Designing a helical minibinder against a DUF4180 protein

The surface to be covered belongs to a DUF4180 domain-containing protein from Bacteroidota. Its helices, loops and strand residues present a patch of phenylalanines and leucines alongside serines and charged side chains. The binder is a three-helix protein of 73 residues. All structures and outcomes here are computed predictions, and real binding may differ.

Target sequence: MQLIAHRIANKNIAELIISKEIFTTLEDATDLMGDVYYQGFDKLIVYQKNINPSFFDLKTKLAGEILQKFATYKLQLAIVGDFNFDSKSLTDFIYESNKGNLINFKSTLQLALN

Starting binder: SSEIREELREIIELLEGLSDEAREKFSDALFEAFEKVVEEFKKILESEDEDAITEEVLFNAQIVYALVEIKLQ

Here is the predicted structure of the unmutated complex.
Amino acid sequence: MQLIAHRIANKNIAELIISKEIFTTLEDATDLMGDVYYQGFDKLIVYQKNINPSFFDLKTKLAGEILQKFATYKLQLAIVGDFNFDSKSLTDFIYESNKGNLINFKSTLQLALN
Amino acid sequence: SSEIREELREIIELLEGLSDEAREKFSDALFEAFEKVVEEFKKILESEDEDAITEEVLFNAQIVYALVEIKLQ
Repeated sequence: MQLIAHRIANKNIAELIISKEIFTTLEDATDLMGDVYYQGFDKLIVYQKNINPSFFDLKTKLAGEILQKFATYKLQLAIVGDFNFDSKSLTDFIYESNKGNLINFKSTLQLALN
Repeated sequence: SSEIREELREIIELLEGLSDEAREKFSDALFEAFEKVVEEFKKILESEDEDAITEEVLFNAQIVYALVEIKLQ
């Protein structure tokens, strides 16, 4: 596991470089968030390809629990991946729901660094 | 597949069950966007075109539900 630091404006952004799955349990996600927080980062960038495929499955409850932890710690999350938000309704909802910048879906690292 | 359709139906039912709380807690803009996206998923669910109900649609619905859950807390 490696956290690459990006210092842009007044933000300290951690880019996670890892070869295994993340967000597999609430405990593993909380440990990662603790490391990110302890090192003084304001935002974590992760790659969709590293996220446990069942993360957003309602049966696991992982997305709700883990994203609530990000909210509690006021740690921003950006997920870099090949997202297809080709519906205007979906695009508008994601935009409106994410105005607090807690969780972001970005197609590139450079977009996630903004 | 019939499994993806049933999972999408479950998410839509959960989202509809949150509508009253969403109306109370969301800004007008966010609530309007919530209503429109739920209606879009319902149209997809009710489509006779089985190719319209994809893993991508299910994933997008799962994202919407997760974001709603966060905003209601």

At the start, the binder's second and third helices surround target Phe93, and the third also lies across target Phe56. Each round alters the incumbent, the best design so far, and substitutions carry forward only when the variant displaces it.

In round 1, the L30H, V64W, Q73Y variant is predicted to bind far less strongly. In the incumbent, Leu30 rests on target Phe93, Glu96 and Ser97, Val64 on target Phe93, and the terminal Gln73 on target Gln68. The variant cannot be placed reliably, so disrupted packing around that phenylalanine is only an inference.

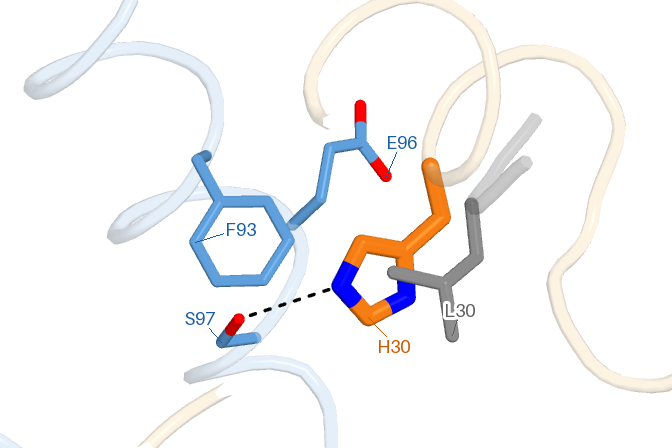
L30H beside target Phe93, Glu96 and Ser97, with the old side chain gray, the new one orange and target residues blue. Throughout, dashed lines are the polar contacts of just the one model drawn; only those that persist from model to model count as bonds in the text.

Assuming the binder acquires L30D and V37A in round 2, the complex is expected to be much less stable. Both original residues sit on helix 2 against target Phe93, with Val37 also covering target Ser89 and Leu90. No dependable arrangement emerges, but aspartate is costly to bury and alanine offers less nonpolar surface.

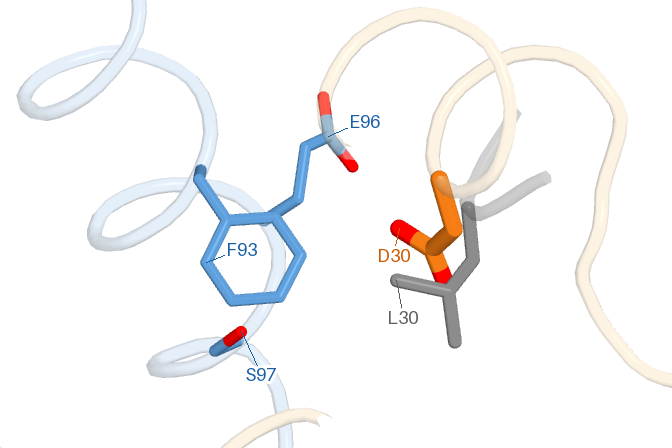
L30D beside target Phe93, Glu96 and Ser97.

Round 3 brings V64W and Q73H, and predicted affinity falls sharply. The binding geometry is uncertain. Both variants with tryptophan at binder position 64 fare badly, suggesting limited room where valine meets target Phe93, although neither tests it alone.

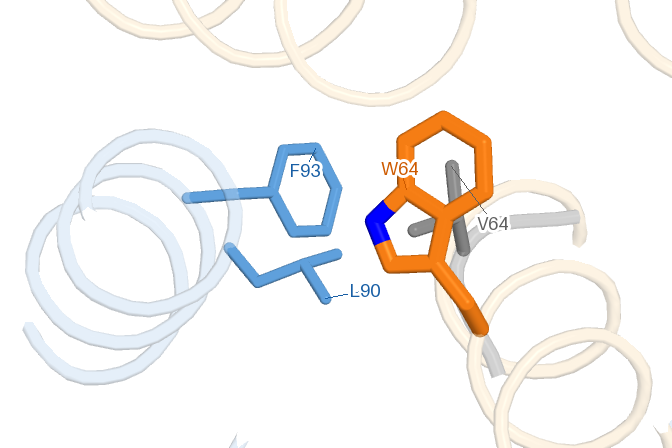
V64W near target Leu90 and Phe93.

With V37M and L67N in round 4, the binder is predicted to rank far below the incumbent. Its Val37 and helix 3 Leu67 both originally touch target Phe93. The variant has no trustworthy placement; a longer methionine or a polar asparagine may fit that ring poorly.

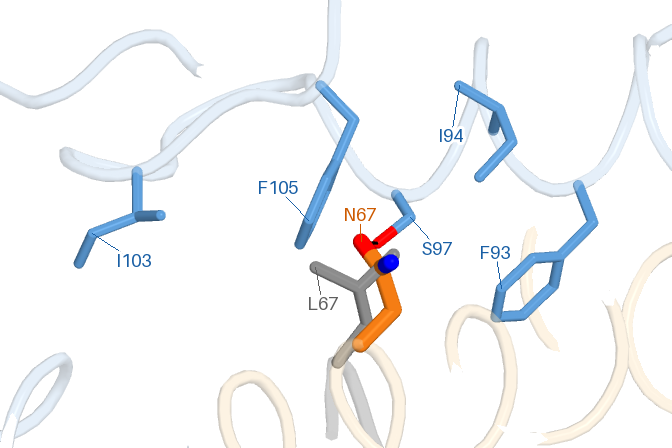
L67N among target Phe93, Ile94, Ser97, Ile103 and Phe105.

The E7Q, V37Q variant of round 5 is expected to bind less strongly. Binder Gln37 hydrogen-bonds to target Ser89 and the Leu90 backbone but loses valine's contact with target Phe93. On helix 1, binder position 7 gives up a faint contact with target Lys59. Contacts also shift elsewhere, and the new hydrogen bonds apparently do not repay the losses.

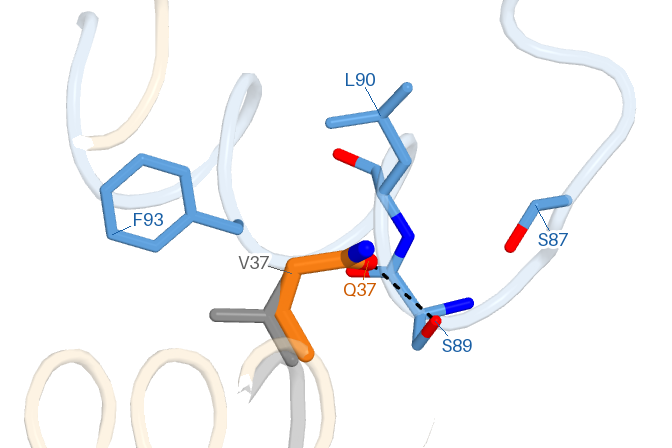
V37Q beside target Ser87, Ser89, Leu90 and Phe93.

If the binder takes V37A and L67H in round 6, the modelled complex is far less stable. Its structure is unreliable, but shrinking one neighbor of target Phe93 and making another polar plausibly leaves the ring poorly covered.

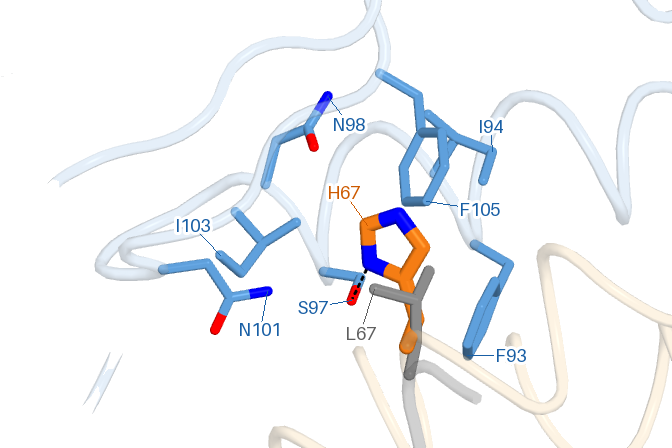
L67H among target residues including Phe93, Ser97 and Phe105.

Round 7 introduces L30I and A33E, and computed affinity worsens. Binder Ile30 keeps target Phe93 and Glu96 but loses Ser97. Binder Glu33 touches target Phe93 as alanine does, yet also sits close to target Asp92. Repulsion between these acids may contribute.

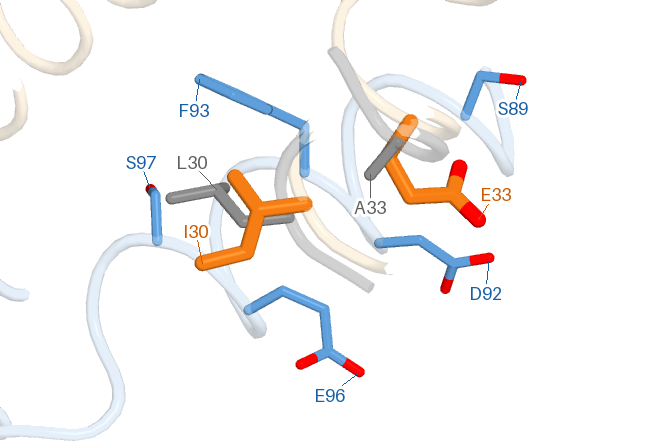
L30I and A33E facing target Ser89, Asp92, Phe93, Glu96 and Ser97.

With V37F and E40S in round 8, predicted binding ranks far below the incumbent's. Binder Ser40 hydrogen-bonds to target Ser89, which glutamate only grazes, but Phe37 loses touch with target Phe93. Binder Asn60 also loses its bond to the target Asn84 backbone, and binder Ile63 trades target Phe85 for Phe83. The bulky ring may be shifting the helices.

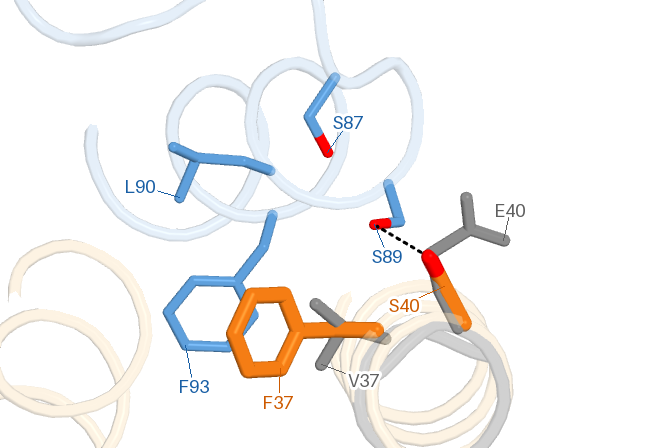
V37F and E40S beside target Ser87, Ser89, Leu90 and Phe93.

In round 9, the K36R, I70L variant is predicted to bind more strongly and becomes the incumbent. On helix 3, Ile70 contacts only the target's Leu67, whereas Leu70 also reaches target Leu102 and Ile103. Binder Arg36, like lysine, merely brushes target Ser89. Broader hydrophobic packing is the likelier explanation, though the substitutions are not separated.

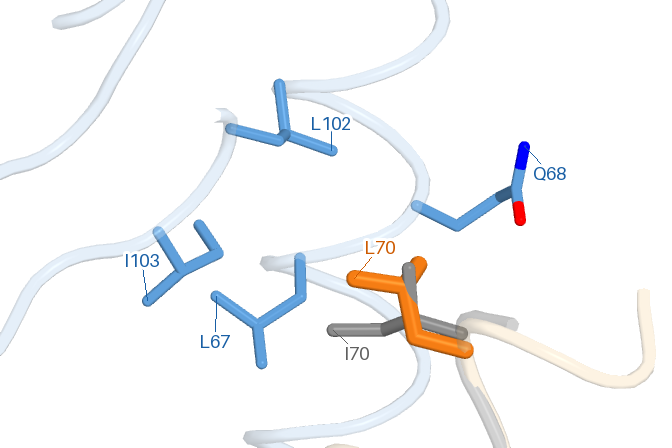
I70L beside target Leu67, Gln68, Leu102 and Ile103.

Assuming I11L and Q62M in round 10, the complex is expected to be much less stable. Binder position 11 still meets target Leu58, and position 62 still meets target Phe56, although binder Ala66 loses that ring. So small a change hardly explains so large a drop.

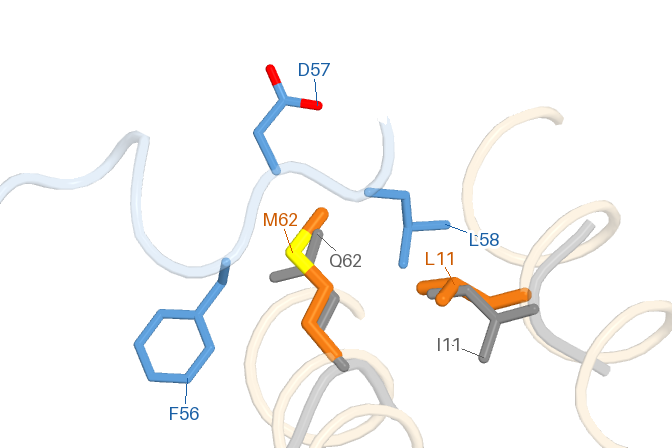
Q62M and I11L near target Phe56, Asp57 and Leu58.

Round 11 tries R36N and L67R, and predicted affinity worsens greatly. The incumbent's Arg36 only skims target Ser89, while its Leu67 lies against target Phe93 and Phe105. The variant's position is unresolved, but a charge between those rings is probably unfavorable.

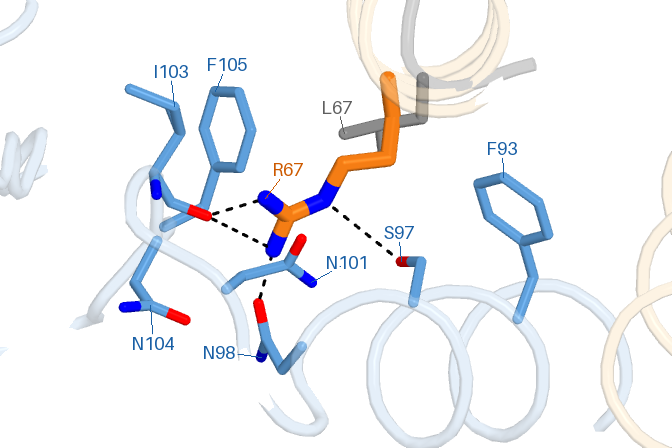
L67R among target residues including Phe93, Ile103 and Phe105.

With I63K and L67E in round 12, the binder is computed to rank far below the incumbent. Binder Ile63 normally nestles among target Phe56, Phe85 and Phe105, one helical turn from binder Leu67. No credible complex results, consistent with the cost of burying charges at both sites.

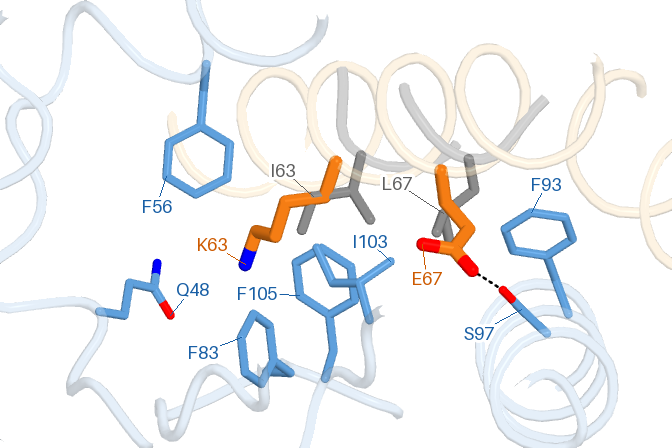
I63K and L67E facing target residues including Phe56, Phe83, Phe93 and Phe105.

The I11V, F34W, K43R variant of round 13 is expected to bind less strongly. Binder Val11 retains target Leu58, Trp34 retains target Phe93, and position 43 still makes no lasting contact. The contacts leave this decline unexplained.

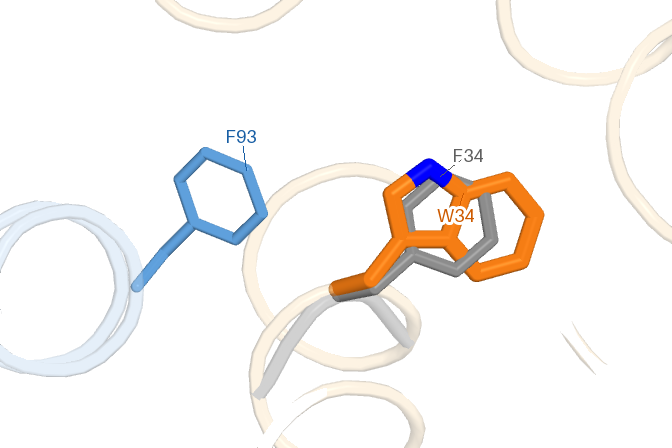
F34W beside target Phe93.

Should the binder acquire F34Y, V37E and L67I in round 14, the modelled complex is far less stable. Binder Tyr34 and Ile67 keep their aromatic partners, but Glu37 loses target Phe93 while hydrogen-bonding to target Ser89 and the Leu90 backbone. Elsewhere, contacts with target Ser87, Phe85 and Phe56 are lost. The resemblance to V37Q casts suspicion on V37E.

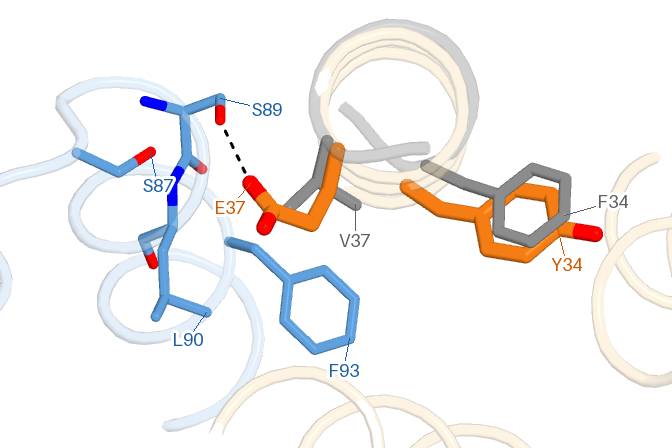
V37E and F34Y beside target Ser87, Ser89, Leu90 and Phe93.

Round 15 brings E6R and L67I; predicted affinity improves, and both carry forward. Binder position 6 has no stable target contact either way, and Ile67 touches target Phe93 and Phe105 just as leucine does. Isoleucine's branching may fit better, but the contacts do not reveal which substitution helps.

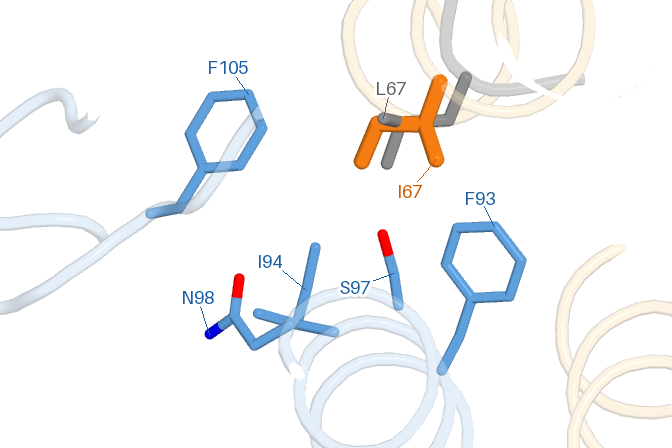
L67I among target Phe93, Ile94, Ser97, Asn98 and Phe105.

With I11V, A29G and I63M in round 16, the binder is predicted to rank above the incumbent and replaces it. Binder Val11 and Gly29 now only graze target Leu58 and Glu96 respectively, while binder Ala33 picks up that glutamate. Binder Met63 keeps target Phe56, Phe85 and Phe105 but drops Phe83, and the hydrogen bonds to target Asn84 disappear. Flexible methionine may settle better among the rings, though these mostly lost contacts do not explain the gain.

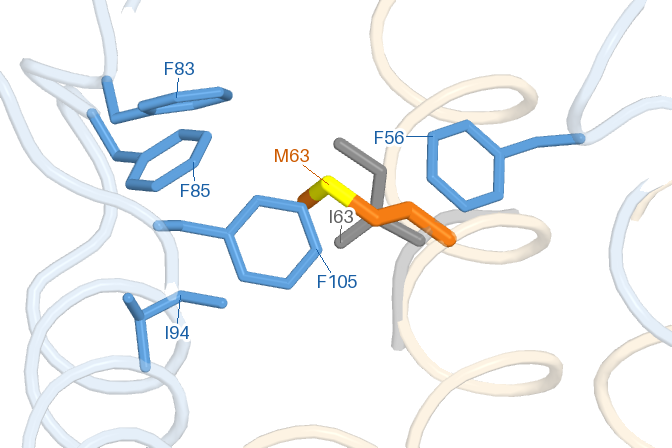
I63M among target Phe56, Phe83, Phe85, Ile94 and Phe105.

This design is the best overall, with predicted binding far better than at the start. It carries E6R, I11V, A29G, K36R, I63M, L67I and I70L.

Final binder: SSEIRRELREVIELLEGLSDEAREKFSDGLFEAFERVVEEFKKILESEDEDAITEEVLFNAQMVYAIVELKLQ

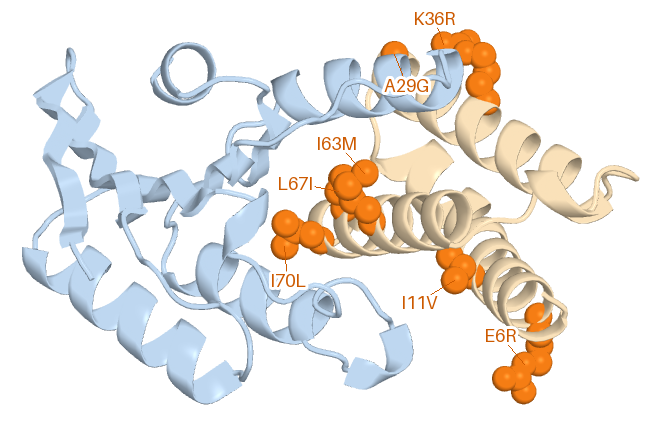
The final complex, with the target pale blue, the binder pale orange and side chains that differ from the start as orange spheres.

The predictions favor a binder that wraps target Phe93 in nonpolar side chains from positions 30, 33, 34, 37, 64, 67 and 68. They favor valine at binder position 37, where every variant with a smaller, larger or polar residue fares worse. Along helix 3, the preferred combination has Met63 among target Phe56, Phe85 and Phe105, Ile67 against target Phe93 and Phe105, and Leu70 reaching target Leu67, Leu102 and Ile103. Polar contacts complete the rim, including binder Glu40 with target Ser87 and Ser89, and binder Glu7 with target Lys59.

Because substitutions always arrive in groups, individual preferences remain inferences. With that caution, the predictions disfavor polar or charged residues at binder positions 30, 63 and 67, tryptophan at 64, an acid beside target Asp92, and hydrogen bonds gained at the expense of covering target Phe93.